# A nanobody against UPF0235 protein CT1832

The target is UPF0235 protein CT1832 from Chlorobaculum tepidum.

Target sequence: MSPISQKGEAVCLSVRVQPRSSKSGVAGMYGEQLKICLKSAPVDNAANKECCELLAKALGVPRSSVSVMKGASSRSKVLKVEGVTPAAVREALVGMLGDEAEAGA

Starting nanobody, numbered sequentially rather than by an antibody scheme: EVKLVESGGGLVQPGGSLRLSCAASGFTVSSNVMGWYRQTPGKQRDLVADIGRSGSTYYGDSVKGRFTISRDNTKNTVYLQMNSLKPEDTAVYYCAAVDPFSLRPSYWGQGTQVTVSS

In silico complex, binder last:
């Protein structure tokens, strides 16, 4: 199942967070979920805030359009992004995966 | 000038089929994310299907398995094949092109009415 779906008027992203990472950002796939590396501890408000900020930055969309829909206390989360399309999000994230590979240089 | 012109709407009985077309000018459909949306009175436009530059597709849950989005790059046209139509598919259908910077549908056609009624 794709990590990217449409629910109502929003695009939903199934994500798996990896906490306490030395790097932050979208970092490929974890099974069928989008992997997001966080510097924060694994749960709670700080992790949710960082996760939404990283996704908004990766997509180039306003932070206010990104929120946690499900899994606020879990490493497996569903994030909601308002006003975009699934294909546009998917294509934006493919480019970000390549950019993550270059971050070590 | 960017233009999108939808056609192919009409009245059809439940279980029937229609094929919508969206002819584009002023840009290349294969270089853009393209989508079909629908709107009923009093509601916002809902995404029906989109197709990415790579040809990858997405379908809304209510239409998956019944509708197919496709494109013909030589005609610069996007299609929506609608099969097994239901009364709840009744809406104005819009073609849209996505702005690659905002990731939002920003260029719209005029719409074409689809009515599914016995």

All structures and outcomes here come from computed predictions, not from measurements.

## The binder's CDR loops

Round 1. Does Asp50Asn/Thr57Gln/Pro105Thr impair binding of this nanobody to the target? The first two positions lie in CDR2 and the third in CDR3. The starting design has no reliable placement on the target, so we cannot say what they touch.

Prediction: Yes, modelled binding is impaired. The mutations remove a charge, lengthen a polar side chain and free a proline-constrained backbone, but the variant's placement is also uncertain, so no contact explains the loss.

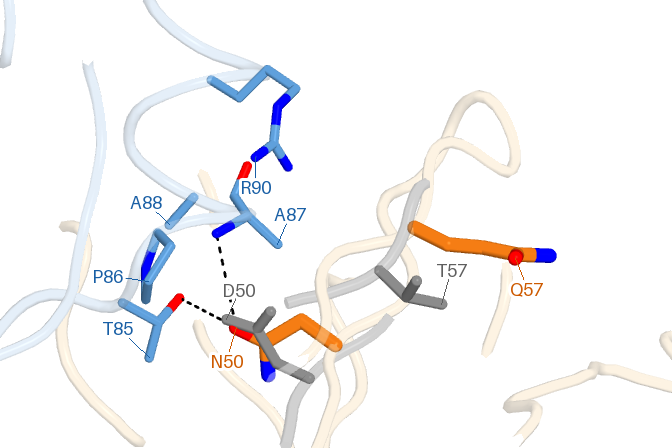
Asp50Asn/Thr57Gln near target Thr85 to Ala88 and Arg90, with old side chains in gray, new ones in orange and target residues in blue. These views use one predicted model apiece and draw its polar contacts as dashes; only those that persist from model to model count as bonds in the text.

Round 2. What consequence does Ser54Lys/Tyr58Ser/Arg104Leu have for binding? We return to the starting design and change two CDR2 residues and one in CDR3, all without known partners.

Prediction: Binding is expected to weaken, and again no dependable complex emerges. Losing the aromatic ring at binder position 58 could matter, but we cannot separate that from the other mutations.

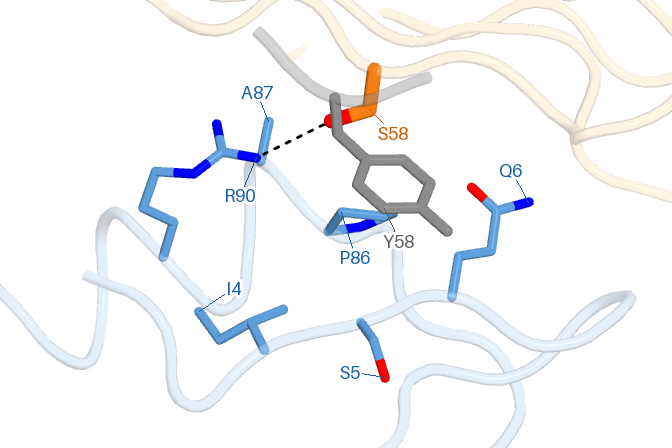
Tyr58Ser beside target Ile4, Ser5, Gln6 and Pro86.

Round 3. Might Asp50Phe/Tyr58Leu/Ser102Leu be expected to bind more poorly? It puts hydrophobic side chains at two CDR2 sites and one CDR3 site whose contacts are undefined.

Prediction: Yes, poorer binding is expected. Extra nonpolar surface generally needs a matching patch to cover, and this variant settles convincingly on none.

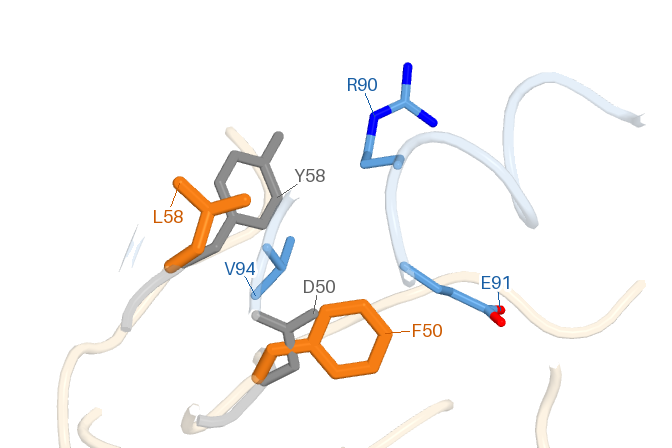
Asp50Phe/Tyr58Leu near target Arg90, Glu91 and Val94, with the old binder overlaid on the new pose.

Round 4. Does Asp50Thr alone outperform the starting design? A CDR2 acid with no assigned partner becomes small and neutral.

Prediction: No, it underperforms in the model, and its position stays unresolved. Because the mutation stands alone, we can infer that aspartate suits this site better than threonine, though we cannot see why.

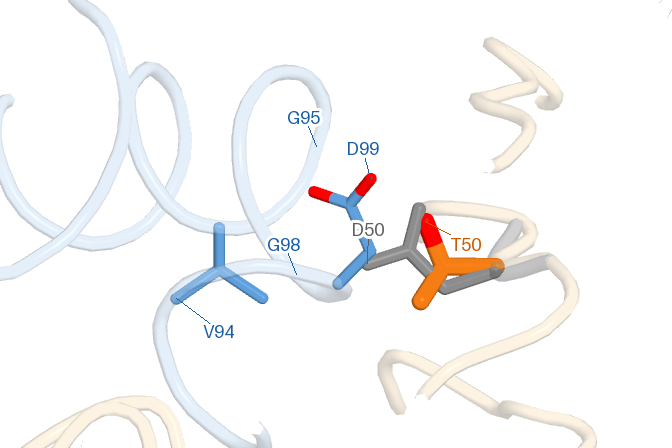
Asp50Thr near target Val94, Gly95, Gly98 and Asp99, with the old binder overlaid on the new pose.

Round 5. Does Gly52Asn/Arg53Pro/Val98Ser impair binding? It alters two neighbours in CDR2 and a valine in CDR3, none with established contacts.

Prediction: Yes, computed binding is impaired, with no trustworthy arrangement to inspect. Replacing glycine and adding proline may restrict CDR2, but that is conjecture. The starting design remains the best design so far.

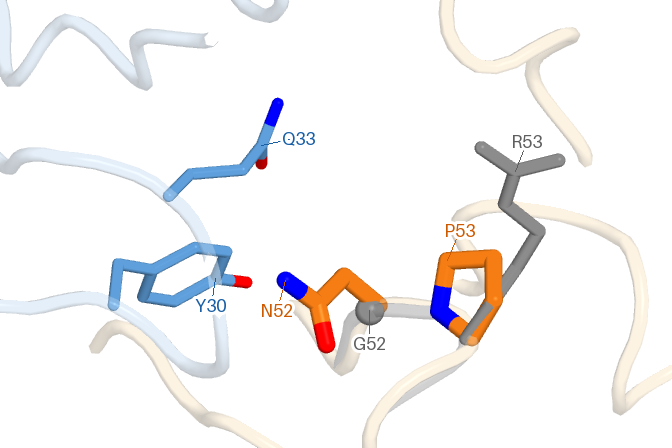
Gly52Asn/Arg53Pro near target Tyr30 and Gln33, with the old binder overlaid on the new pose.

Round 6. What does Ser31Thr/Ser56Gly/Tyr58Phe do to binding? Position 31 is in CDR1 and the others are in CDR2, their original contacts likewise unknown.

Prediction: Modelled binding becomes stronger, and the nanobody now takes a defined position. Its Phe58 rests against target Pro86, Gly56 grazes target Arg90, and Thr31 has no consistent partner. Aromatic rings pair well with proline, but no single mutation can take the credit. We carry all three forward.

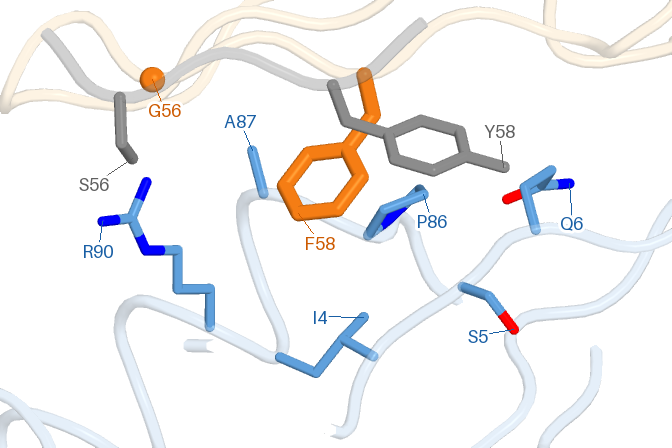
Ser56Gly/Tyr58Phe beside target Gln6, Pro86, Ala87 and Arg90.

## CDR2 beside target Pro86 and Arg90

Round 7. Might Gly56Ser bind more poorly than the best design so far? It restores serine where the binder's glycine just reaches target Arg90.

Prediction: No; predicted binding is similar. Serine makes equally slight contact with Arg90. Elsewhere, the backbone of binder Leu47 gains a hydrogen bond to target Gln6, while binder Leu103 loses its packing against target Val84. Glycine's flexibility seems unnecessary here, but with nothing gained, Gly56 stays.

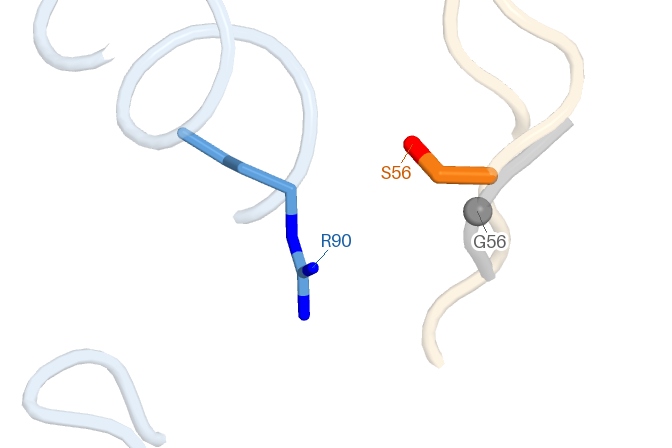
Gly56Ser beside target Arg90.

Round 8. Does Phe58Glu outperform the best design so far? The binder ring lying against target Pro86 gives way to a carboxylate.

Prediction: No, it is predicted to underperform, and the complex loses its defined arrangement. A charged, flexible side chain is probably a poor substitute for a flat face against proline's nonpolar ring.

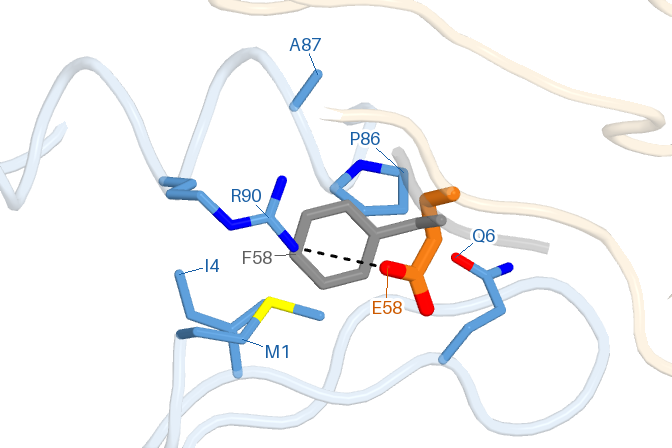
Phe58Glu among target Ile4, Gln6, Pro86 and Arg90.

Round 9. Does Gly56Ser/Thr57Ala/Phe58Tyr impair binding? In this CDR2 stretch, Gly56 brushes target Arg90, Thr57 has no lasting contact, and Phe58 covers target Pro86.

Prediction: No; modelled binding is left intact. Ser56 and Ala57 behave like their predecessors. Tyr58 keeps Pro86, reaches target Ser5 and Gln6, and hydrogen-bonds to the Gln6 backbone. Binder Val33 gains contact with target Glu91, while hydrogen bonds from binder Ser54 to Glu91 and binder Arg104 to target Glu82 disappear.

Either aromatic ring thus seems acceptable at 58. Notice that two of round 6's mutations are undone here, which hints at a role for Thr31, although Thr57Ala clouds the comparison and no contact explains it. We keep the round 6 design.

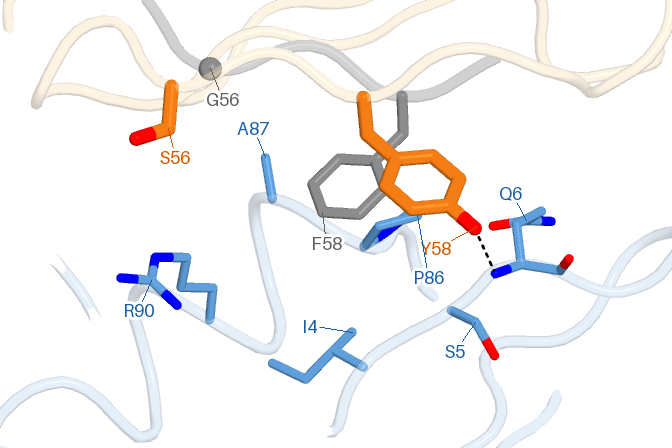
Gly56Ser/Phe58Tyr beside target Ser5, Gln6, Pro86 and Arg90.

## CDR3 and CDR2 along target Glu82 to Arg90

Round 10. What consequence does Pro105Ser have for binding? This CDR3 proline sits against target Thr85.

Prediction: Binding is expected to become much weaker, and the nanobody can no longer be placed reliably. Proline offers both a nonpolar surface and a restrained backbone, so serine may cost the loop its shape as well as a contact. Pro105 stays.

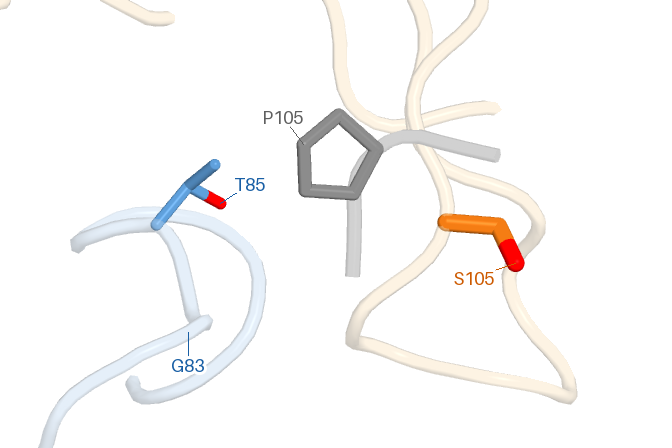
Pro105Ser beside target Gly83 and Thr85.

Round 11. Might Gly56Leu/Val98Ser/Arg104Tyr be expected to bind more poorly? Binder Gly56 skims target Arg90, and Val98 lightly meets target Thr85 and Ala88. Binder Arg104 lies against target Gly83 and hydrogen-bonds to the backbones of Glu82 and Gly83.

Prediction: Yes, far poorer binding is expected, with no credible docking. Serine at 98 might remove hydrophobic support for CDR3, but three simultaneous mutations leave the cause open. None is adopted from this round.

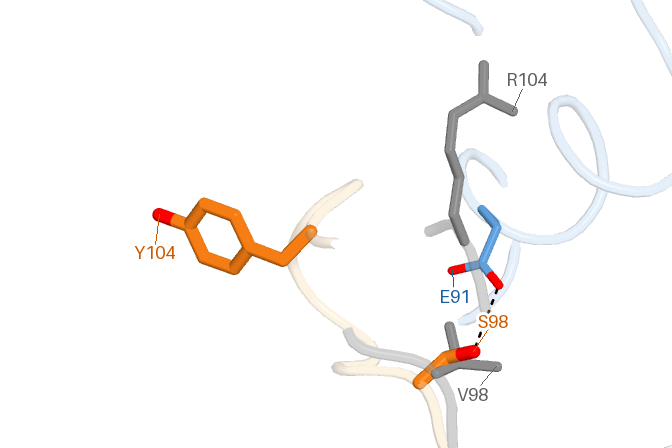
Val98Ser/Arg104Tyr with target Glu91, the old binder overlaid on the new pose.

Round 12. Does Gly56Trp outperform the best design so far? The smallest residue, in marginal contact with target Arg90, becomes the largest.

Prediction: Yes, it outperforms in the model. Trp56 spreads over target Pro86, Ala87 and Arg90, although binder Arg104 loses its hydrogen bond to the target's Glu82 backbone. The broad indole plausibly covers nonpolar surface that neither glycine nor serine can reach. Leucine appeared here only alongside other mutations, so its own effect is unknown. We carry Trp56 forward.

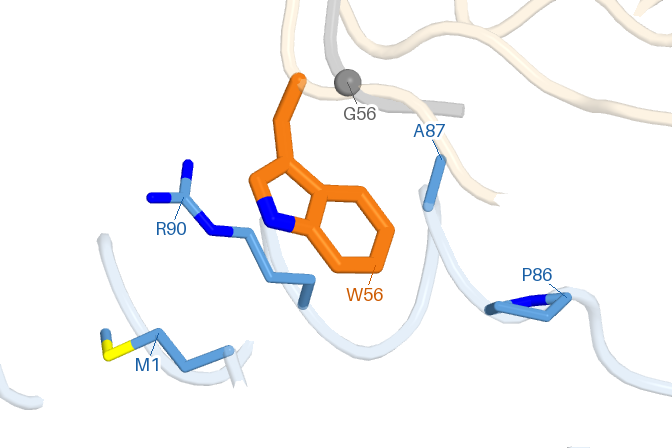
Gly56Trp beside target Pro86, Ala87 and Arg90.

## The loops' polar contacts and their neighbours

Round 13. Does Ser54His/Phe58Leu/Phe101Thr impair binding? The backbone of binder Ser54 hydrogen-bonds to target Glu91, and Phe58 now lies against target Ser5, Gln6 and Pro86. In CDR3, Phe101 only brushes target Gly60.

Prediction: Yes, computed binding is severely impaired, and the binding geometry becomes uncertain. Leucine may lack the flat surface that phenylalanine and tyrosine supply at 58, but either accompanying mutation could also be responsible. We keep the round 12 design.

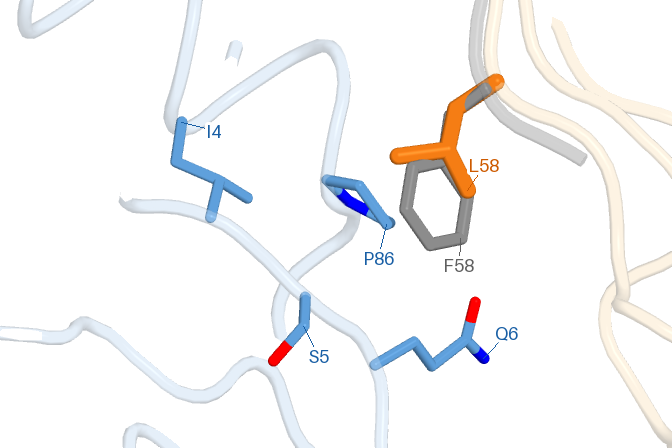
Phe58Leu beside target Ile4, Ser5, Gln6 and Pro86.

Round 14. What does Asp50Phe alone do to binding? Binder Asp50 hydrogen-bonds to target Thr85 and to the backbone of Ala87, and also nestles against that alanine.

Prediction: Modelled binding becomes much weaker, and no well-defined complex remains. Phenylalanine cannot accept those hydrogen bonds and may crowd the site. Threonine also fared worse in round 4, suggesting that aspartate's particular reach and charge matter. Asp50 stays.

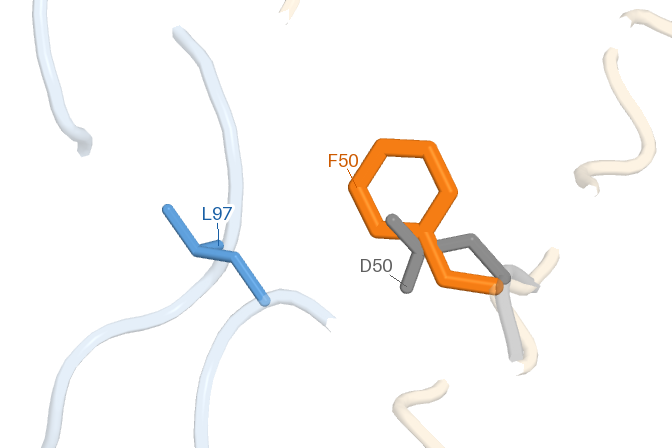
Asp50Phe near target Leu97, with the old binder overlaid on the new pose.

Round 15. Might Ser54Asn bind more poorly? One polar CDR2 residue replaces another, at a site whose backbone bonds to target Glu91.

Prediction: Yes, poorer binding is expected. Asn54 makes only glancing contact with Glu91, and binder Arg53 loses its salt bridge to that glutamate. Binder Leu47 and Phe58 lose packing against target Gln6 and Ser5 respectively, though binder Val33 gains contact with Glu91. Serine's small size probably lets this turn sit properly, so a side chain can matter even when the backbone makes the bond. Ser54 stays.

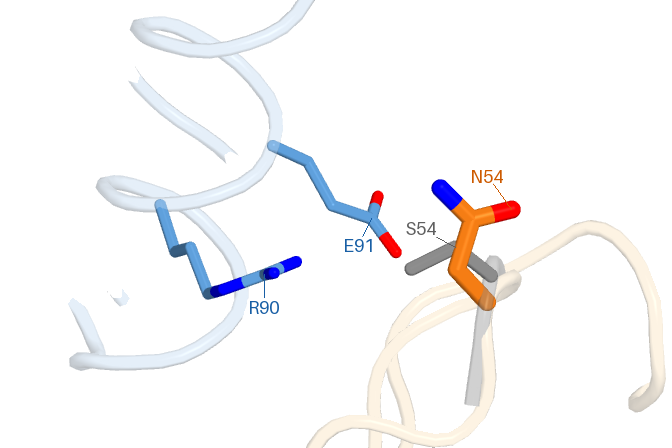
Ser54Asn beside target Arg90 and Glu91.

Round 16. Does Arg104Tyr alone outperform the best design so far? This CDR3 arginine rests on target Gly83 and hydrogen-bonds to its backbone.

Prediction: Yes, it is predicted to do slightly better. Tyr104 gives up the hydrogen bond but contacts target Val61, Gly83 and Val84. Covering two valines with a ring probably just outweighs the lost polar contact, and we keep the mutation. Its presence in round 11 reminds us that a combination's result need not apply to each member.

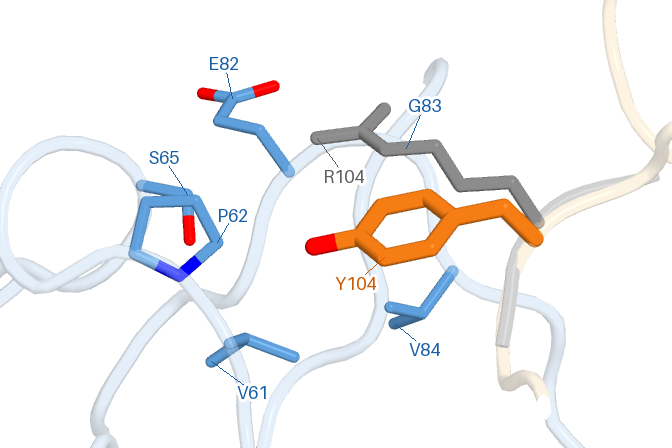
Arg104Tyr beside target Val61, Gly83 and Val84.

## The whole interface

The best design overall carries Ser31Thr/Ser56Trp/Tyr58Phe/Arg104Tyr relative to the start. It is predicted to bind far better than the starting nanobody, with moderate confidence in the modelled interface.

Final sequence: EVKLVESGGGLVQPGGSLRLSCAASGFTVSTNVMGWYRQTPGKQRDLVADIGRSGWTFYGDSVKGRFTISRDNTKNTVYLQMNSLKPEDTAVYYCAAVDPFSLYPSYWGQGTQVTVSS

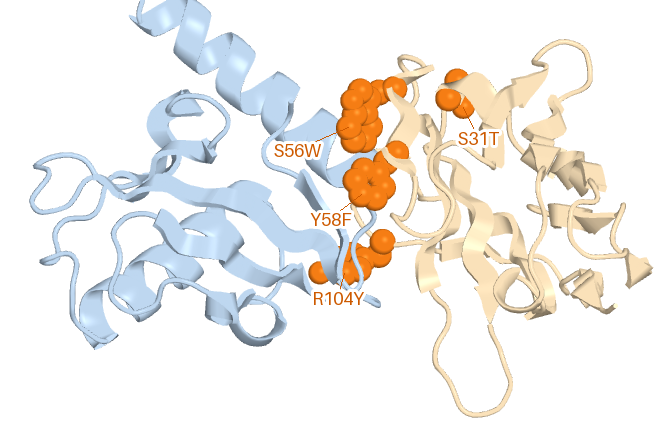
The final complex, with the target in pale blue, the binder in pale orange and side chains that differ from the start as orange spheres.

So what does this target want from a binder? The predictions favor aromatic side chains around its Gly83 to Arg90 stretch. Binder Trp56 covers target Pro86, Ala87 and Arg90. Binder Phe58 spans target Pro86 and the Ile4 to Gln6 strand, and tyrosine appears tolerable in its place. Binder Tyr104 adds a small benefit over target Val61 and Val84.

They also favor keeping the binder's polar anchors: Asp50 for target Thr85 and the Ala87 backbone, and Arg53, with a small Ser54 beside it, for target Glu91. In CDR3, Pro105 meets target Thr85, while Leu103 bonds backbone to backbone with that threonine and fits against target Leu59, Val84, Ala88 and Val89. Binder Val33, Gln44 and Leu47 add packing, though they, like Leu103, are untested by mutation.

The predictions argue against replacing the binder's aspartate at 50, placing an acid at 58, enlarging Ser54 to asparagine, or trading Pro105 for serine.